Q: The target is alpha-ribazole phosphatase: MEIYLIRHTKPDCDTGICYGQADIEISGTEEELNSIKNKLTNTKKAIYYTSPLKRCLKLAEYLGNSKFISDKRIMEINFGDWELKKWTLIENQEIFQNWRNNFVEVSCPNGESFLDLYQRSIEFFEEIIKKDHQEVAIVTHAGVIRCILSYILEIPLKKVPNLQIDYGSVSKIKILDYVTKVEYINK

The starting binder is: MKRTYDAELRRIVPLDEDRGRYLANFRVVSPDGERDFFKSVRVDAAELDELRALKGKRVTITL

A: All structures and binding outcomes here are computed predictions rather than measurements.

Q: Binder Arg11, on the first strand, rests against target Tyr151 and Ile152 and hydrogen-bonds to the Ile152 backbone. What does R11M do?

A: The modelled interface deteriorates sharply, and the binder can no longer be placed reliably. Methionine is long and flexible but cannot donate that hydrogen bond, which may be what matters.

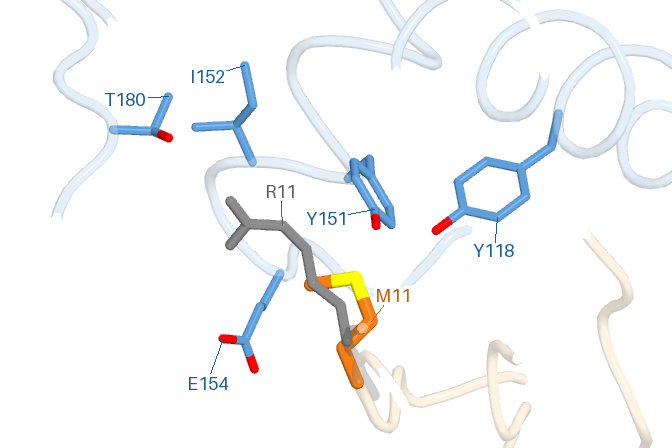
R11M near target Tyr151 and Ile152, with the old side chain gray, the new one orange and target residues blue. The close-ups each come from a single predicted structure, whose polar contacts are dashed; the discussion ignores those that don't recur across predictions.

Q: What about R11L with N25V, where binder Asn25, on the second strand, touches target Tyr151 as Arg11 does?

A: There is a large deterioration, with no dependable binding position. Losing the arginine could account for it, so the valine's effect is unclear.

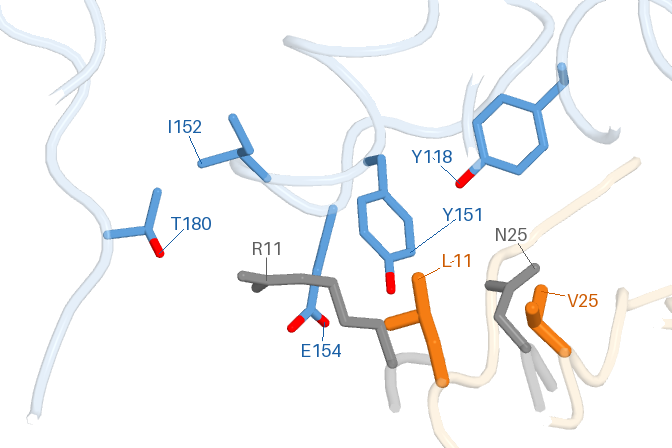
R11L and N25V beside target Tyr118, Tyr151 and Ile152.

Q: R11W offers target Tyr151 and Ile152 an aromatic ring in place of the arginine. How does it fare?

A: The interface deteriorates greatly, and the docking is uncertain. A rigid ring probably cannot reproduce arginine's reach to the target backbone.

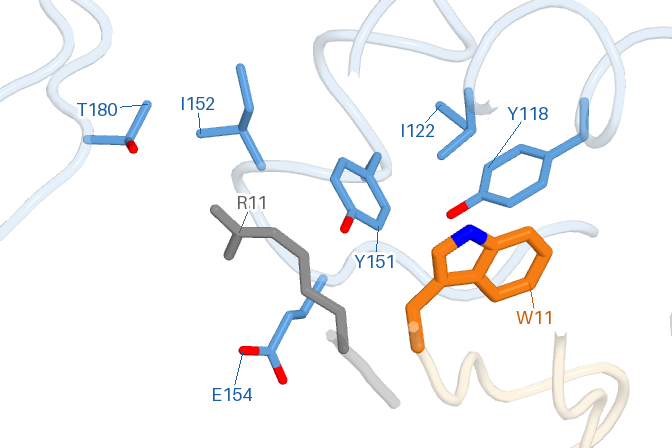
R11W among target Tyr151, Ile152 and Glu154.

Q: Binder Arg10, also on the first strand, forms a salt bridge with target Glu126. What if R10W accompanies R11V?

A: This variant deteriorates badly too, leaving no trustworthy contacts to read. It removes the side chains behind both a salt bridge and a hydrogen bond, and either loss may contribute.

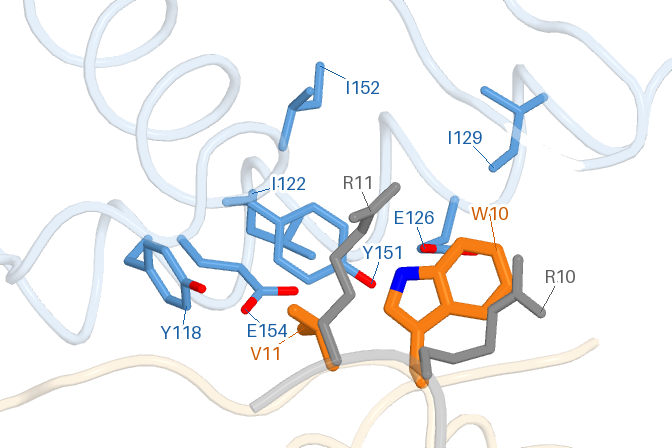
R10W and R11V overlaid on the earlier pose, near target Glu126, Tyr151 and Ile152.

Q: And R11W with D16E, which lengthens the binder's first-strand aspartate that pairs with target Lys158?

A: Again the deterioration is severe, and the placement unresolved. R11W does this alone, so all that emerges about D16E is that it offers no rescue.

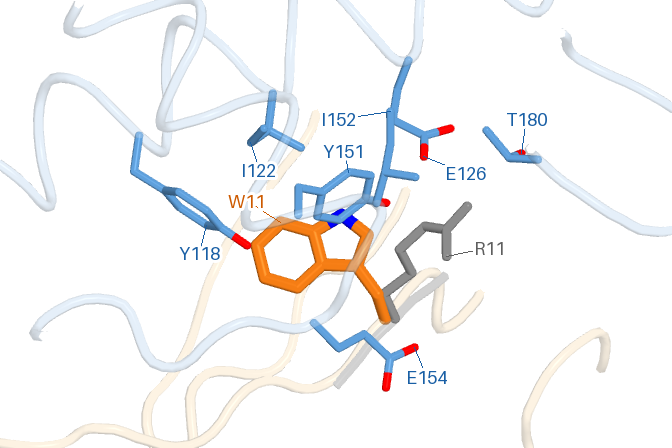
R11W overlaid on the earlier pose, near target Tyr151 and Ile152.

Q: Binder Ser40, on the third strand, only grazes target Tyr118 and Gln119. What happens with S40A?

A: The modelled interface improves, and this variant becomes the running best. The Ala40 backbone hydrogen-bonds to target Gln119, and binder Arg11 gains a bond to target Thr180. Removing the hydroxyl may let the strand settle more comfortably against the target helix.

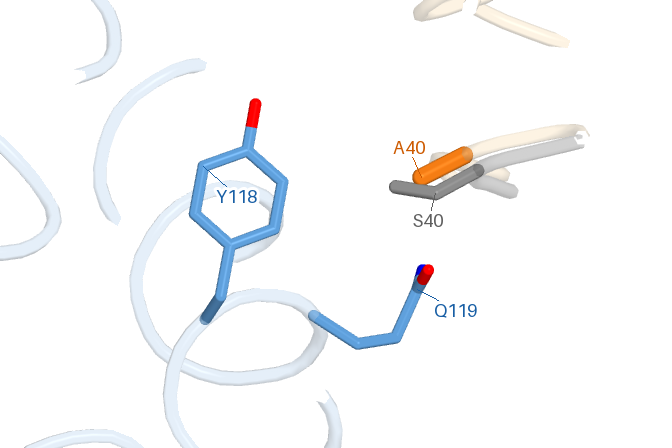
S40A facing target Tyr118 and Gln119.

Q: Binder Pro14, on the first strand, lies against target Pro156 and shares a backbone hydrogen bond with target Leu157. What of P14M?

A: The interface deteriorates heavily, and no convincing arrangement emerges. Proline restricts the backbone, so it may hold this stretch in a shape that suits the target loop.

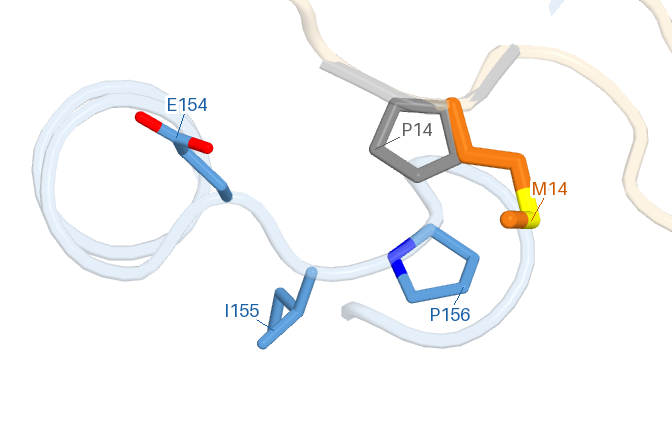
P14M beside target Glu154, Ile155 and Pro156.

Q: Binder Leu15, on the first strand, touches target Glu105, and binder Arg42, on the third, forms a salt bridge with it. How do L15I and R42K fare together?

A: They improve the interface and join S40A in the running best. Ile15 contacts target Val104 and makes a backbone hydrogen bond with target Lys158, while Lys42 keeps the bridge and nestles against Glu105. Binder Arg11 loses its bond to target Thr180, and binder Phe38 its bond to target Glu123. Isoleucine's preference for strands may help, but neither change can be credited alone.

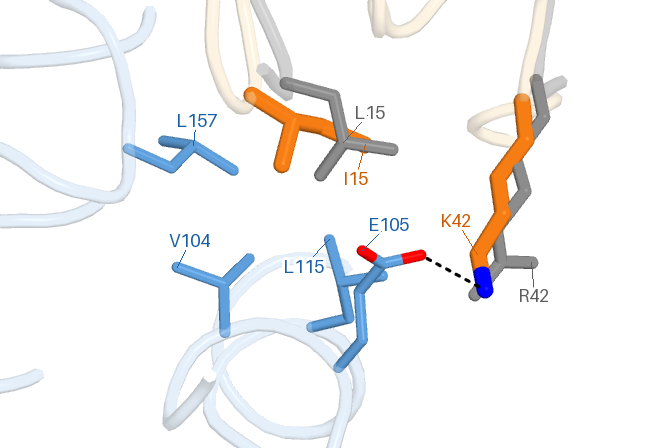
L15I and R42K near target Val104, Glu105 and Leu157.

Q: Binder Asn25 now hydrogen-bonds to target Tyr118 and touches Tyr151, while binder Arg27, on the same strand, sits near the like charge of target Lys130. What follows from N25V with R27M?

A: A large deterioration follows, and the binder shifts. Met27 meets Lys130, but Val25 only brushes the target, and binder Arg11 loses its bond to target Ile152. The asparagine may help align the binder, though the changes are not separated.

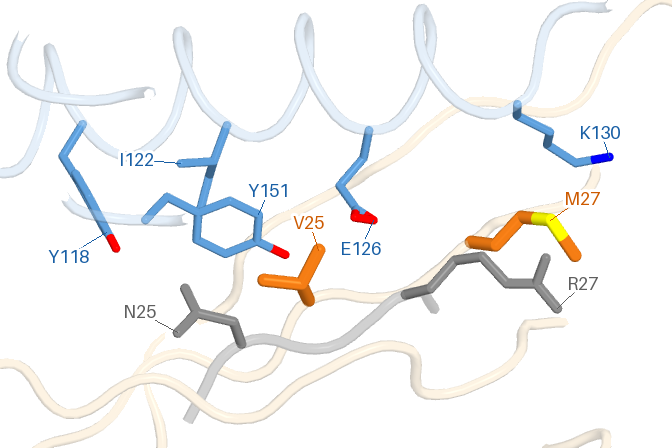
N25V and R27M facing target Tyr118, Lys130 and Tyr151.

Q: What does R11I do to the running best, where binder Arg11 still touches target Tyr151 and bonds to Ile152?

A: The interface deteriorates markedly. Ile11 touches target Tyr151 and Glu154 but makes no bond to Ile152, and binder Lys55 loses its salt bridge with Glu154. Nonpolar contact seems a poor substitute for arginine's hydrogen bonding.

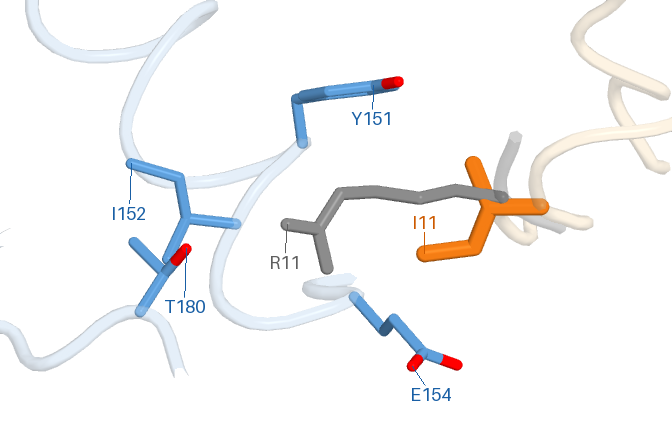
R11I beside target Tyr151, Ile152 and Glu154.

Q: Binder Ile15 contacts target Val104 and pairs with the backbone of target Lys158. What about I15Y?

A: That brings a steep deterioration. Tyr15 reaches target Val104, Glu105 and Leu157, but the backbone bond is gone. The bulky ring probably disturbs the pairing of the two chains.

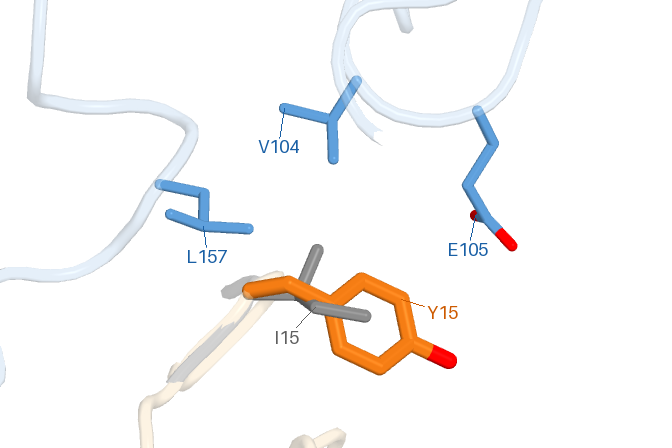
I15Y among target Val104, Glu105 and Leu157.

Q: Suppose I15Y comes with V13I, enlarging the binder's first-strand valine that touches target Tyr151, Glu154 and Leu157?

A: The modelled interface again deteriorates greatly. Ile13 picks up target Tyr118, Ser150 and Ile155 but leaves Tyr151, and Tyr15 still lacks the backbone bond. The tyrosine alone could explain the result.

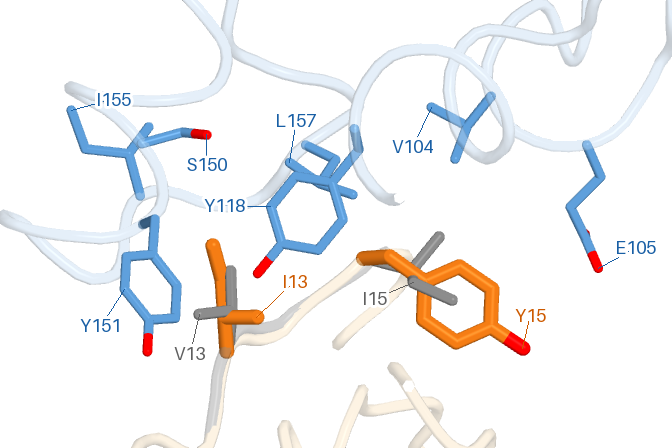
V13I and I15Y near target Val104, Tyr118, Tyr151 and Leu157.

Q: Binder Asp16 leans on target Lys158 and forms a salt bridge with it. How does D16E do alone?

A: The interface deteriorates substantially. Glu16 keeps both interactions, so the contacts do not explain why.

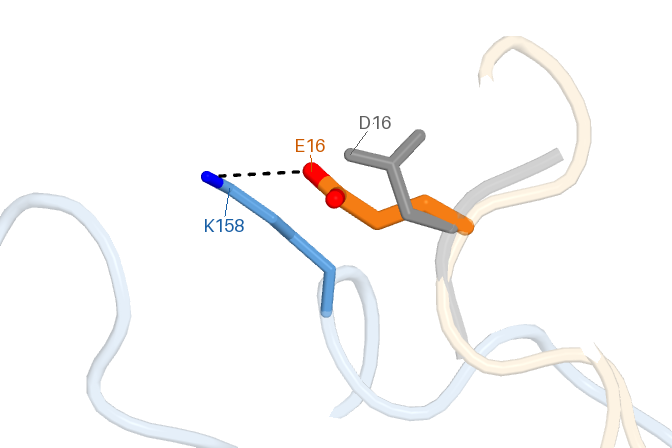
D16E next to target Lys158.

Q: Binder Glu17, in a loop, rests on target Pro156. What is the effect of E17G?

A: The interface deteriorates, though less drastically. Gly17 has no lasting contact with the target, and binder Phe38 loses touch with target Gln119. The missing side chain and a looser loop are both plausible causes.

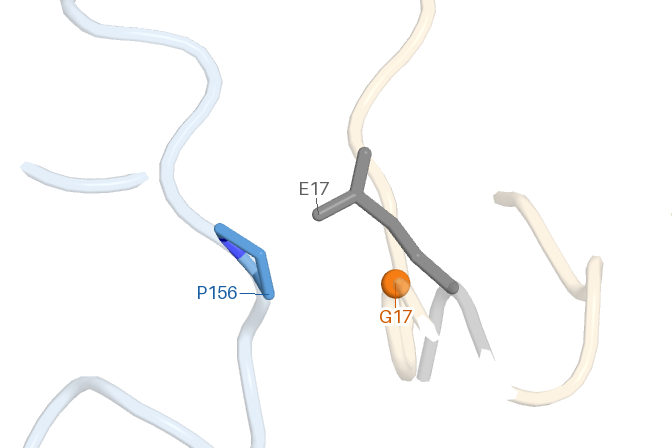
E17G next to target Pro156.

Q: I15E puts a charge where binder Ile15 meets target Val104. What happens?

A: The deterioration is large. Glu15 retains that contact and makes backbone bonds with target Leu157 and Lys158, but it lies close to target Glu105. Repulsion between the acids likely outweighs the backbone pairing.

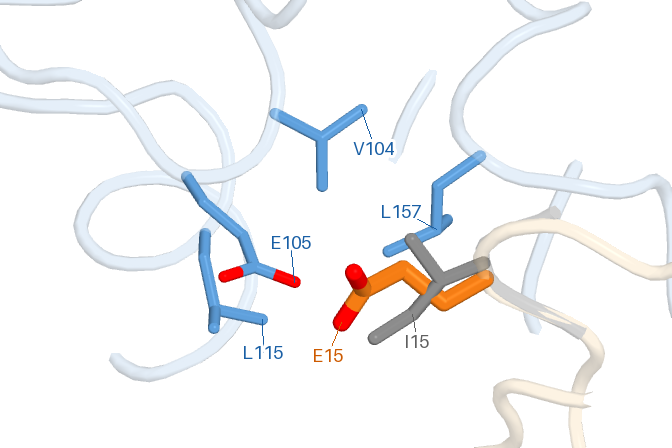
I15E near target Val104, Glu105 and Leu157.

Q: Binder Pro14 and Glu17 both touch target Pro156. What about P14V with E17V?

A: The interface deteriorates strongly. Val14 preserves proline's contacts, whereas Val17 makes no stable ones. Losing the Glu17 contact or proline's rigidity could be responsible, and this variant cannot distinguish them.

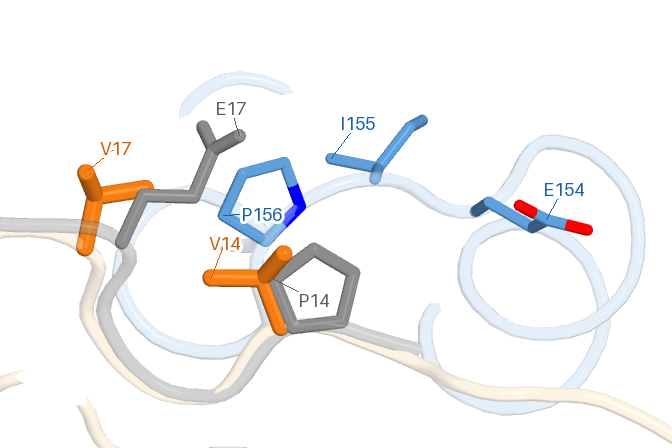
P14V and E17V beside target Ile155 and Pro156.

Q: Binder Leu23, on the second strand, sits against target Leu115 and Tyr118, and binder Asp36, in a loop, pairs with target Lys130. How do L23R and D36W fare?

A: They cause a severe deterioration, with no reliable placement. Putting a charge into a nonpolar contact is a likely cause, though removing the salt bridge may also matter.

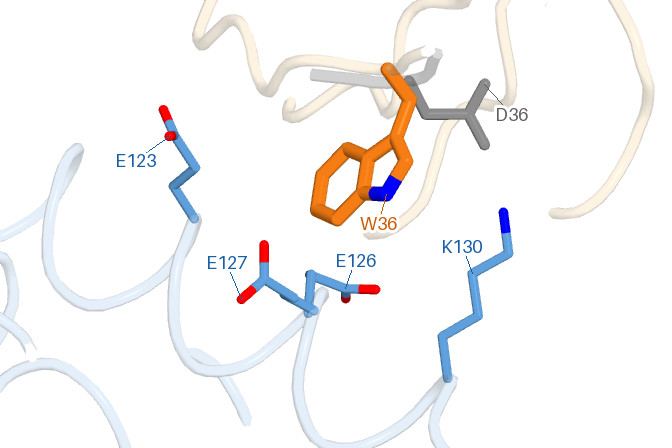
D36W near target Glu126, Glu127 and Lys130.

Q: And R27W, replacing the binder arginine that lies close to the positive charge of target Lys130?

A: The modelled interface improves, making this the running best. Trp27 lies across target Glu126, Glu127 and Lys130, probably replacing repulsion with broad contact along the helix. Binder Arg35 gains a salt bridge with target Glu127, while binder Asp36 loses its bridge with Lys130. The gain comes despite binder Arg10 and Arg35 approaching the like charges of target Lys130 and Arg73, respectively.

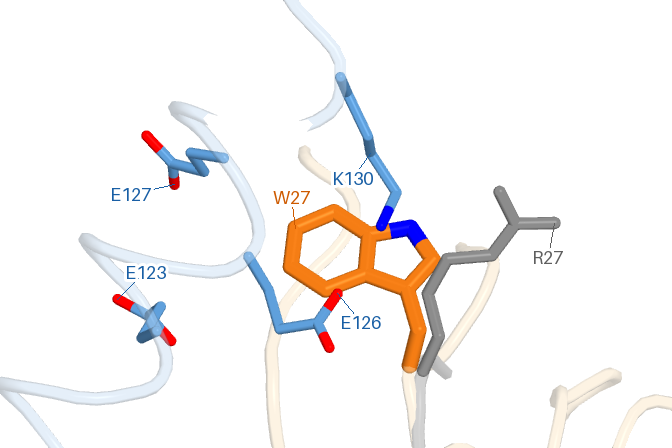
R27W facing target Glu126, Glu127 and Lys130.

Q: Which design is best overall?

A: The one carrying S40A, L15I, R42K and R27W, whose predicted interface is greatly improved over the start: MKRTYDAELRRIVPIDEDRGRYLANFWVVSPDGERDFFKAVKVDAAELDELRALKGKRVTITL

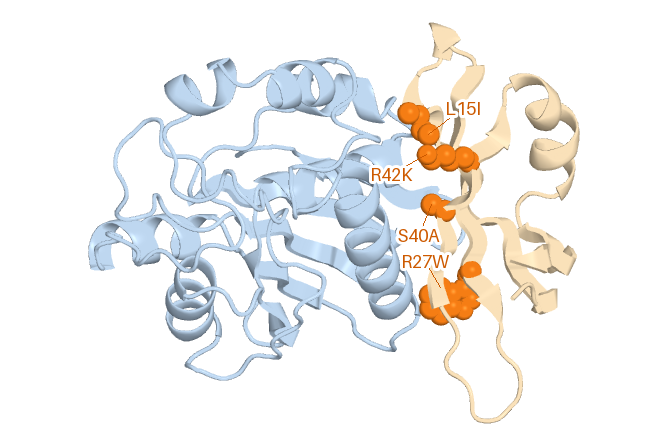
The whole final complex, with the target pale blue, the binder pale orange and the side chains that differ from the start as orange spheres.

Q: What does this target want from a binder?

A: The predictions favor a first strand fitted closely to the target stretch from Tyr151 to Lys158. On the binder, that means Arg11 for its hydrogen bond, Val13 and Pro14 for nonpolar contact, a compact hydrophobic residue such as isoleucine at 15, the short acid Asp16, and Glu17 against target Pro156.

Across the target helices, they favor tryptophan at binder position 27 and alanine at 40. The best design also keeps hydrophobic Leu23 and Phe38 and hydrogen-bonding Asn25, though none is probed alone. Complementary charges surround these: binder Arg21 and Lys42 meet target Glu105, and binder Arg10 meets target Glu126.

The predictions disfavor hydrophobic replacements for binder Arg11, giving up Pro14, tyrosine or glutamate at 15, a longer acid at 16 and glycine at 17. Touching more of the target is not enough, since several variants add contacts and still deteriorate.